# Side-chain changes in a minibinder against an Arthrobacter NUDIX hydrolase

The target was a NUDIX hydrolase from Arthrobacter.

Target sequence: MADQHAKGAMTAFSIPATSSLPAVGKVAIYILNGDLDKYITFTQPDFPEAGRQVPAGTIEDGETPPQAASRELQEETGLNRRISLFHFADSVYDMSRYKPEIQIRSWFLGVAEADDFPTGRWTQIERRADQPDIVAEFSWTEISFQEQLIAGHSDLLPVALHLAHSWSLNS

Starting binder sequence: MRVPLHLEPLEVTTTPDPDDPGNVVFTDEDGDTLTLARELLPGRPIIVITPDGYYLIVRQDPDDPDAYTVELLRIEEV

Predicted structure:
């Protein structure tokens, strides 16, 4: 696709009022390594159709987006220590291909220190009382603008990387 | 690796959606449109990624709830 005066940028695209689909608040989290060339993703080996994702989850009643982001990061990755998370963007995603909702995504960025996570793969198991356990396999994924994660999970990666480099220049 | 970003303001007009008063329609100089539900717009700027892969940043004027701007975010190749 050629880039030309933003012509065609506003192709007829609609995310309508909730009269057809509910709007759901979500957080999504990019954790970059110190070299700013990898980020944390996961897959679910028992459900390969779920694809590769970043830590993310629904903002619960009574939570602020930063509270939800901190909680989801700990629950999903097993992290037992705080990483500073910066709320850098909000986006809208039409999730209807996967489930009947529109997502309002609050995006967070953090940079991991050397010992925050394993250097290879690691597994988290989410136990559920009335359902099978969810097994998530985490790893460091090379940052690439040519490869996309499922459901738009890599959509804001260029913005996150831009910001992280700005922070690096100021240190 | 640096990721330079550029913002390009789009000349748009903002009108109500005649078929659904819960929506807002942004129309550019070429007559192309973006339609969003009003409930998605208040507060912080919001990024919409079009089916063709364009990043649009929609901002509501803090002093005029009926005024908006739309900017194209470009990612410069490194």
């Amino acid at each position: 696709m050629a880039d030309q005066h933003a012509k065609g940028a506003m192709t007829a695209f609609s995310i309508p009022a909730t009269s057809s689909l509910p709007a759901v608040g979500k957080v999504a989290i990019y954790i970059l390594n110190g070299d700013l060339d990898k980020y944390i993703t996961f897959t679910q080996p028992d459900f390969p159709e779920a694809g590769r994702q970043v830590p993310a989850g629904t903002i619960e009643d009574g939570e602020t987006p930063p509270q939800a982001a901190s909680r989801e990061l700990q629950e999903e990755t097993g992290l037992n220590r705080r990483i500073s998370l910066f709320h850098f963007a909000d986006s809208v995603y039409d999730m209807s291909r996967y489930k009947p909702e529109i997502q309002i995504r609050s995006w967070f960025l953090g940079v991991a220190e050397a010992d925050d996570f394993p250097t290879g793969r690691w597994t988290q198991i989410e136990r559920r009382a009335d359902q099978p356990d969810i097994v998530a396999e985490f790893s460091w994924t090379e940052i690439s603008f040519q490869e996309q994660l499922i459901a738009g999970h890599s959509d804001l990666l260029p913005v996150a990387l831009h910001l992280a480099h700005s922070w690096s220049l100021n240190s | 690796m640096r990721v330079p970003l550029h913002l390009e303001p789009l000349e748009v007009t903002t009108t109500p959606d005649p078929d659904d008063p819960g929506n807002v329609v942004f129309t550019d100089e070429d007559g192309d449109t973006l339609t969003l539900a009003r409930e998605l717009l208040p507060g912080r700027p919001i990024i919409v990624i079009t089916p063709d892969g364009y990043y649009l940043i929609v901002r509501q004027d803090p002093d005029d709830p009926d005024a908006y701007t739309v900017e194209l975010l470009r990612i410069e190749e490194v």

All structures, and every verdict on whether a change strengthened, weakened or maintained binding, came from computation rather than measurement.

1. L40F with R44F gave a large predicted loss against the starting design, the first incumbent. In the binder's loop, L40 had nestled against target I15, V92 and I104, while R44 had hydrogen-bonded to the backbone of target H87 and formed a salt bridge with D90. The variant could not be placed reliably, so a poor fit for the rigid rings was only an inference.

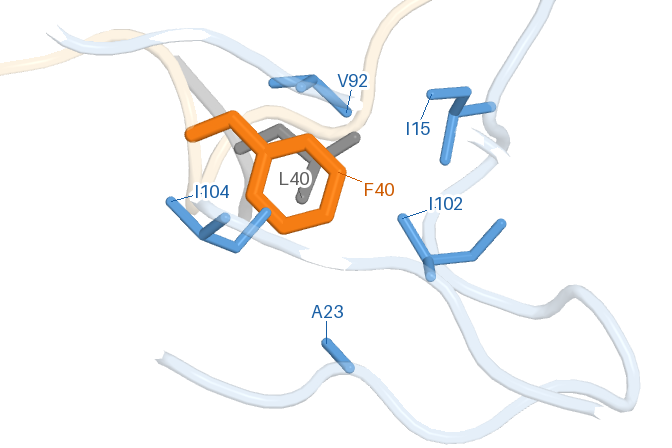
L40F near target I15, V92 and I104, with the old side chain gray, the new one orange and target residues blue. In every panel, a dashed line is a polar contact in that particular model; the text follows the consensus of the predictions, so the two can differ.

2. L34D and Y54M left predicted binding about level, and the incumbent stayed. On binder strand 4, aspartate kept leucine's contacts with target M10 and F13 and added a hydrogen bond to the F13 backbone, though binder T35 lost its own. On strand 6, methionine rested on target A9 as tyrosine had. The exchanges seemed to cancel.

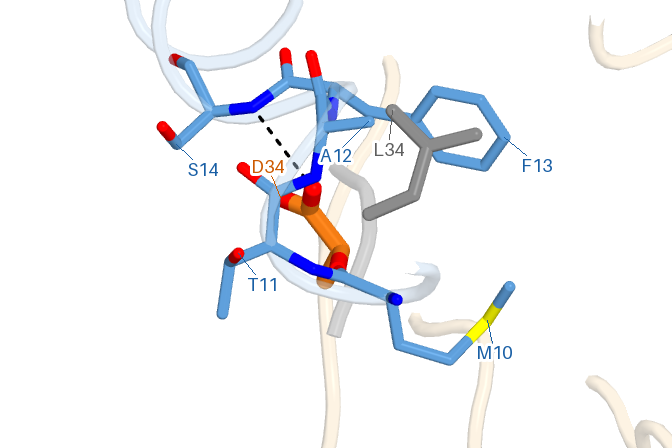
L34D beside target M10, F13 and S14.

3. The loop changes E39H and P51M brought a large predicted loss. Glutamate had hydrogen-bonded to target T18, whereas histidine found no lasting partner. Methionine still met target F13, but binder T35 and V48 lost their contacts with it. Either the missing T18 bonds or a loop loosened by removing proline could have been responsible.

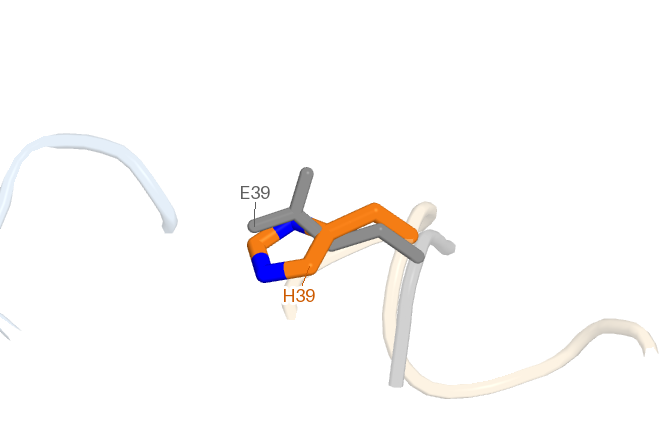
E39H, with the old binder superposed on the new pose and no target residue near enough to draw.

4. With L10Y and V12Y, the predicted loss was large. Both original loop residues had lain against target M10, and the leucine also reached target A6. Two tyrosines may have been too bulky around that methionine, but no dependable model of the complex emerged to show it.

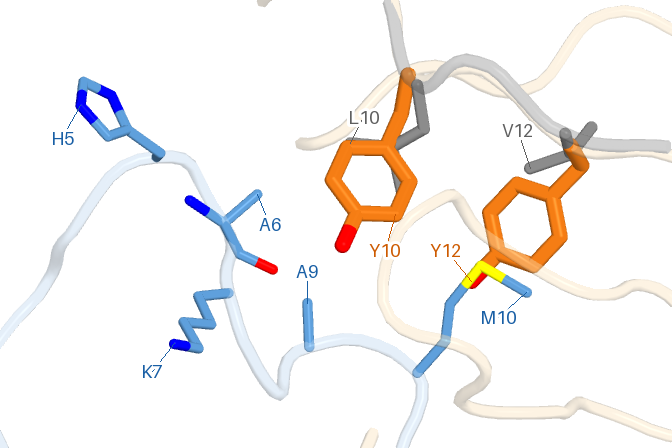
L10Y and V12Y overlaid on the earlier pose, near target A6, A9 and M10.

5. D28Y and L72K produced a large predicted loss. Binder D28, on strand 3, had touched target M10, and L72, on strand 7, had covered target A6 and A9. A big ring and a new charge might both sit badly on this small nonpolar patch, although the variant's placement was too uncertain to tell.

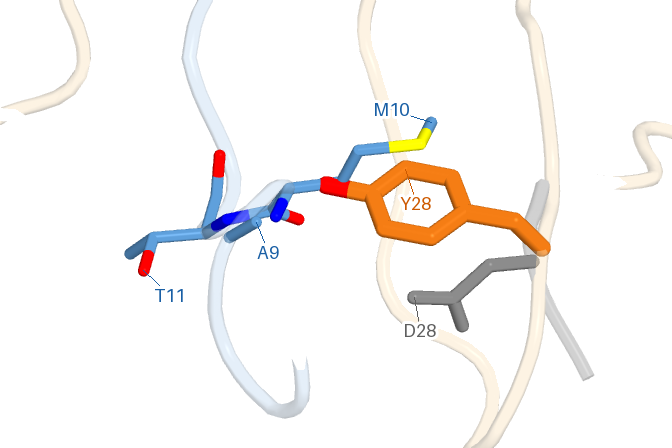
D28Y overlaid on the earlier pose, beside target A9, M10 and T11.

6. Pairing L5Q with D32Y led to a large predicted loss. Leucine on binder strand 1 had leaned on V159 and H162 of a target helix, and aspartate on strand 4 had contacted target M10. Giving up a hydrophobic contact with the helix was a plausible cost, but the variant had no trustworthy binding geometry, and neither change was isolated.

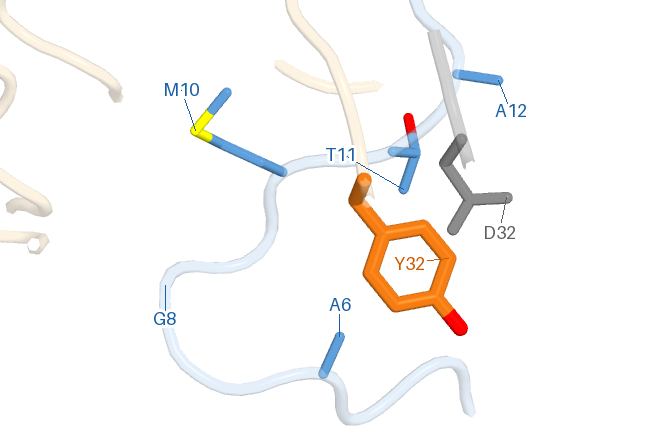
D32Y near target M10, T11 and A12.

7. F26Y and Y54F came out as a large predicted loss. On binder strand 3, either ring at 26 merely grazed target M10. Without its hydroxyl, residue 54 no longer held target A9, a contact methionine had preserved in variant 2. The salt bridge from binder R74 to target D3 also disappeared, though these modest differences hardly explained so large an effect.

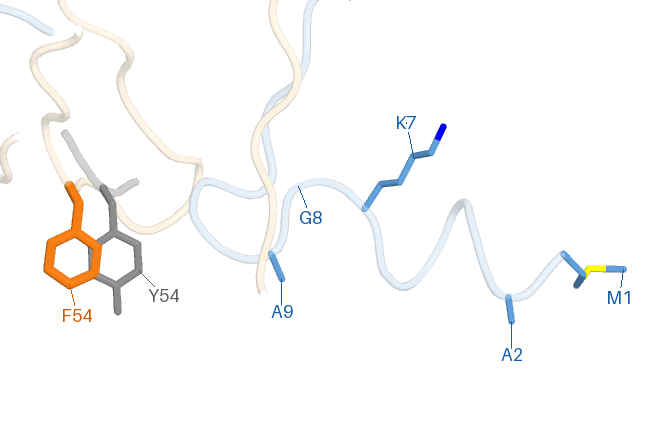
Y54F near target K7, G8 and A9.

8. P4L and Y55R yielded a predicted gain, and this variant became the incumbent. Position 4, on binder strand 1, only brushed target H162 before and after. On strand 6, arginine kept tyrosine's hydrogen bond to the backbone of target D155 while giving up the packing against it. A positive charge near that aspartate may have helped, although no salt bridge appeared. Binder R2 also gained contact with target H165, and binder T33 a backbone hydrogen bond with target F13, so neither change could take sole credit.

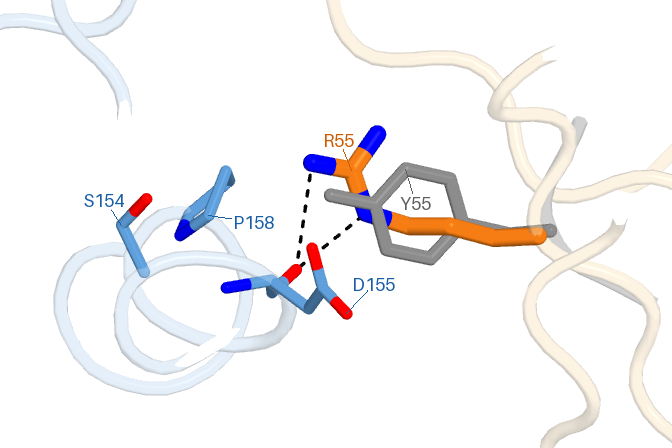
Y55R beside target S154, D155 and P158.

9. Made on the new incumbent, D28L and L72V resulted in a predicted loss. Leucine at 28 contacted target M10 just as aspartate had. Valine at 72, however, let go of target A6 and A9 and only skimmed M10, suggesting that leucine's extra length was needed to reach those small side chains.

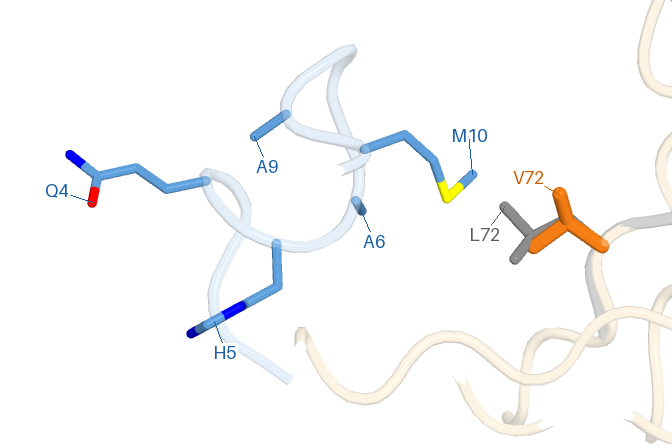
L72V near target A6, A9 and M10.

10. For P9R with P42E the prediction was a gain, and both changes joined the incumbent. Neither binder position, 9 on strand 1 or 42 in a loop, held a steady contact with the target before or after. Nearby, binder R44 traded its salt bridge with target D90 for simple packing. The contacts did not explain the gain; replacing two prolines may have let the backbone settle differently.

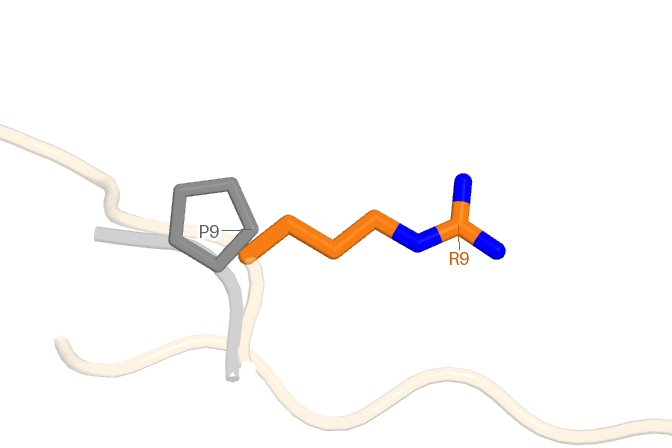
P9R, with no target residue close enough to be shown.

11. V3A and L5H, both on binder strand 1, caused a large predicted loss. Alanine kept target F145 and the backbone hydrogen bond to H162, and picked up P158, but lost valine's packing against L161 and H162. Histidine retained leucine's partners, target V159 and H162, and even hydrogen-bonded to the P158 backbone. This helix face apparently favored hydrophobic coverage over an extra polar bond.

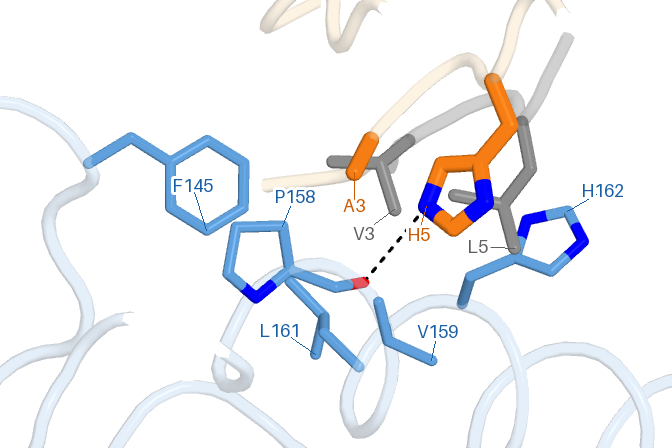
V3A and L5H against target F145, P158, V159, L161 and H162.

12. L36F and A37N made little predicted difference and were not kept. On binder strand 4, residue 36 lost its contact with target I15. Residue 37 gave up its backbone hydrogen bond to I15 and its packing on A17, keeping only glancing contact with target A17 and T18. Why this cost so little was not evident from the contacts.

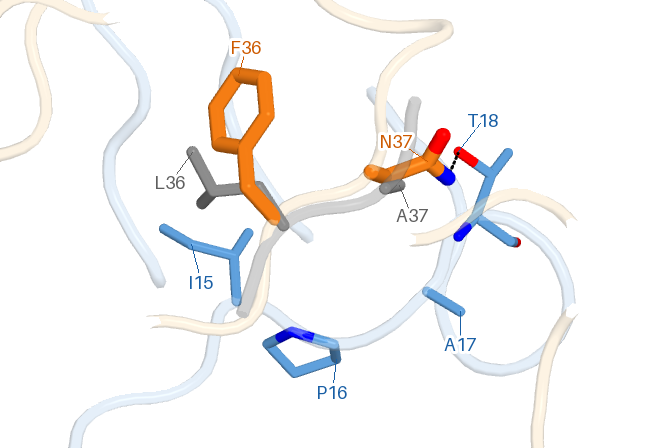
L36F and A37N alongside target I15, P16, A17 and T18.

13. Combining L34V and I47R gave a large predicted loss. Valine kept target F13 and added M10. On binder strand 5, arginine preserved the backbone pairing with target D90 and V92 and the contact with S91, and added A89. Nothing there accounted for the loss, though a flexible, charged residue may have suited this strand pairing less well than β-branched isoleucine.

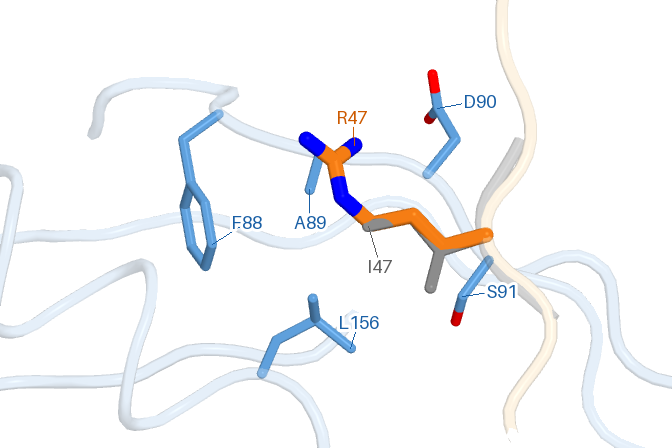
I47R near target A89, D90 and S91.

14. R55E with V70F registered a large predicted loss. Glutamate dropped the hydrogen bond to the backbone of target D155 and set a negative charge beside that aspartate. Repulsion was a reasonable inference, consistent with variant 8. Yet phenylalanine on binder strand 7 also pressed on target M10, which valine had scarcely reached, while binder L10 lost its contact there.

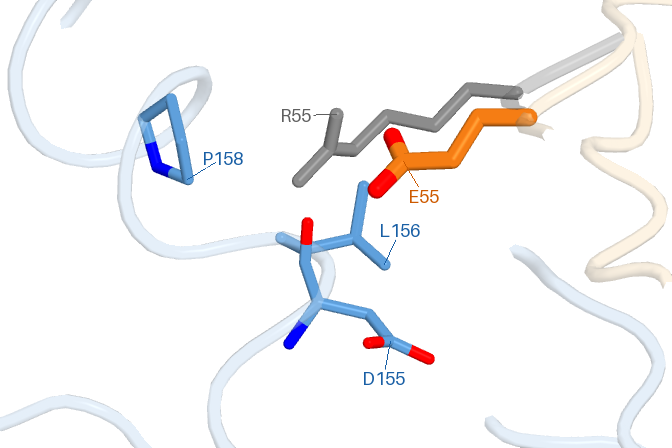
R55E beside target D155, L156 and P158.

15. G22I and R74Y ended in a predicted loss. Both were peripheral: the binder's loop residue 22 shifted its faint contact from target A17 to T18, and on strand 7 tyrosine grazed only target H5 where arginine had also grazed Q4. Such light contacts offered no clear cause. Binder R44 regained its salt bridge with target D90 without rescuing the variant.

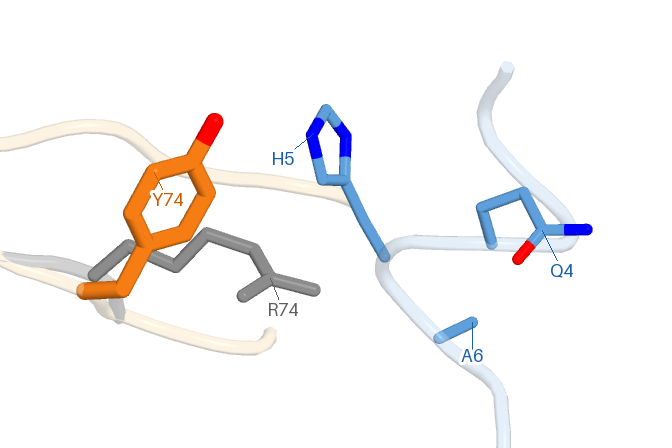
R74Y near target Q4, H5 and A6.

16. From P51I and E77K came a large predicted loss. Proline had sat against target F13, and glutamate on binder strand 7 against target F145; the new contacts could not be modelled with confidence. Taken with variant 3, this hinted that proline usefully shaped its loop, though the charge reversal at 77 could also have mattered.

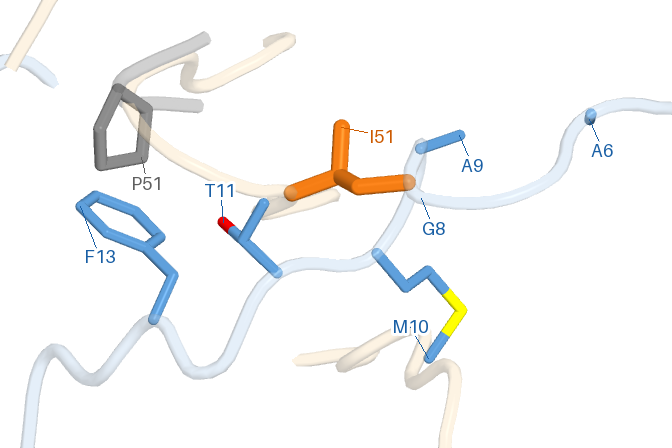
P51I overlaid on the earlier pose, near target A9, M10 and F13.

17. M1Q and L36I returned a predicted loss. At the binder's N-terminus, glutamine kept the backbone hydrogen bond to target H165 but lost methionine's hydrophobic contacts with F145 and L161. Isoleucine at 36 still touched target I15, and that position had seemed tolerant in variant 12, making M1Q the likelier cause.

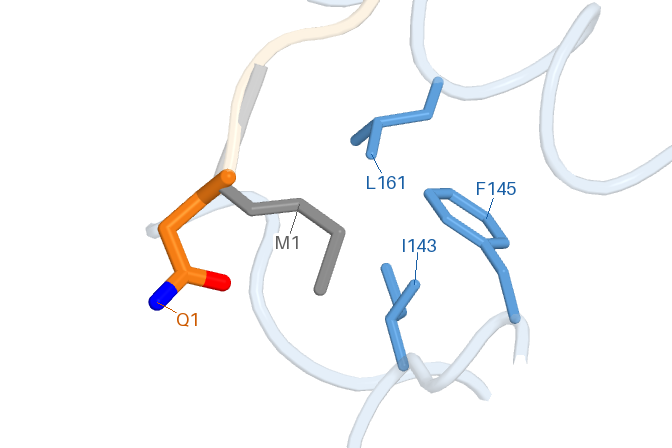
M1Q near target I143, F145 and L161.

The best design was variant 10, which carried P4L, P9R, P42E and Y55R. It had a confidently modelled interface and showed a large predicted gain over the start.

Final binder sequence: MRVLLHLERLEVTTTPDPDDPGNVVFTDEDGDTLTLARELLEGRPIIVITPDGYRLIVRQDPDDPDAYTVELLRIEEV

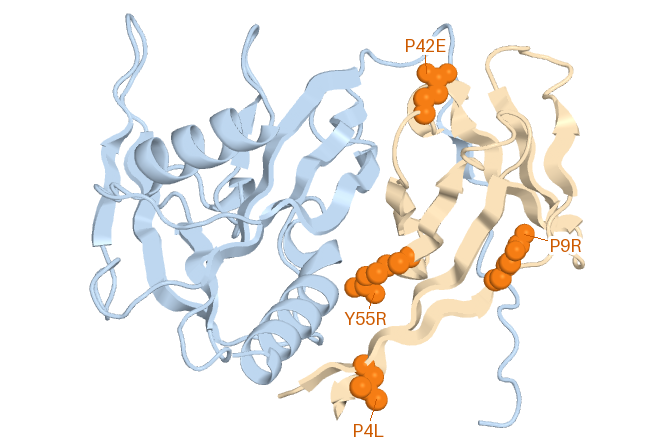
The final complex, with the target pale blue, the binder pale orange and side chains that differ from the start as orange spheres.

Against this target, the predictions favored a binder that combined backbone pairing with well-sized hydrophobic side chains. Binder T35 and A37 paired with the target's F13–I15 strand and binder I47 with target D90 and V92, while binder L40 spanned target I15 and I104. Nonpolar residues at binder positions 1, 3 and 5 covered target F145 and the helix bearing V159, L161 and H162. Around target A6, A9, M10 and F13, the favored binder kept aliphatic residues at 10 and 12, leucine at 72, proline at 51 and a side chain at 54 that reached A9. Near target D155 it carried arginine at 55, and it had shed the prolines at 4, 9 and 42, which made little or no contact.

The predictions disfavored variants with polar or smaller residues facing the helix, tyrosines around target M10, an acid beside target D155, arginine at binder position 47, or phenylalanines at 40 and 44. Because every variant carried two changes, each single-position preference remained an inference.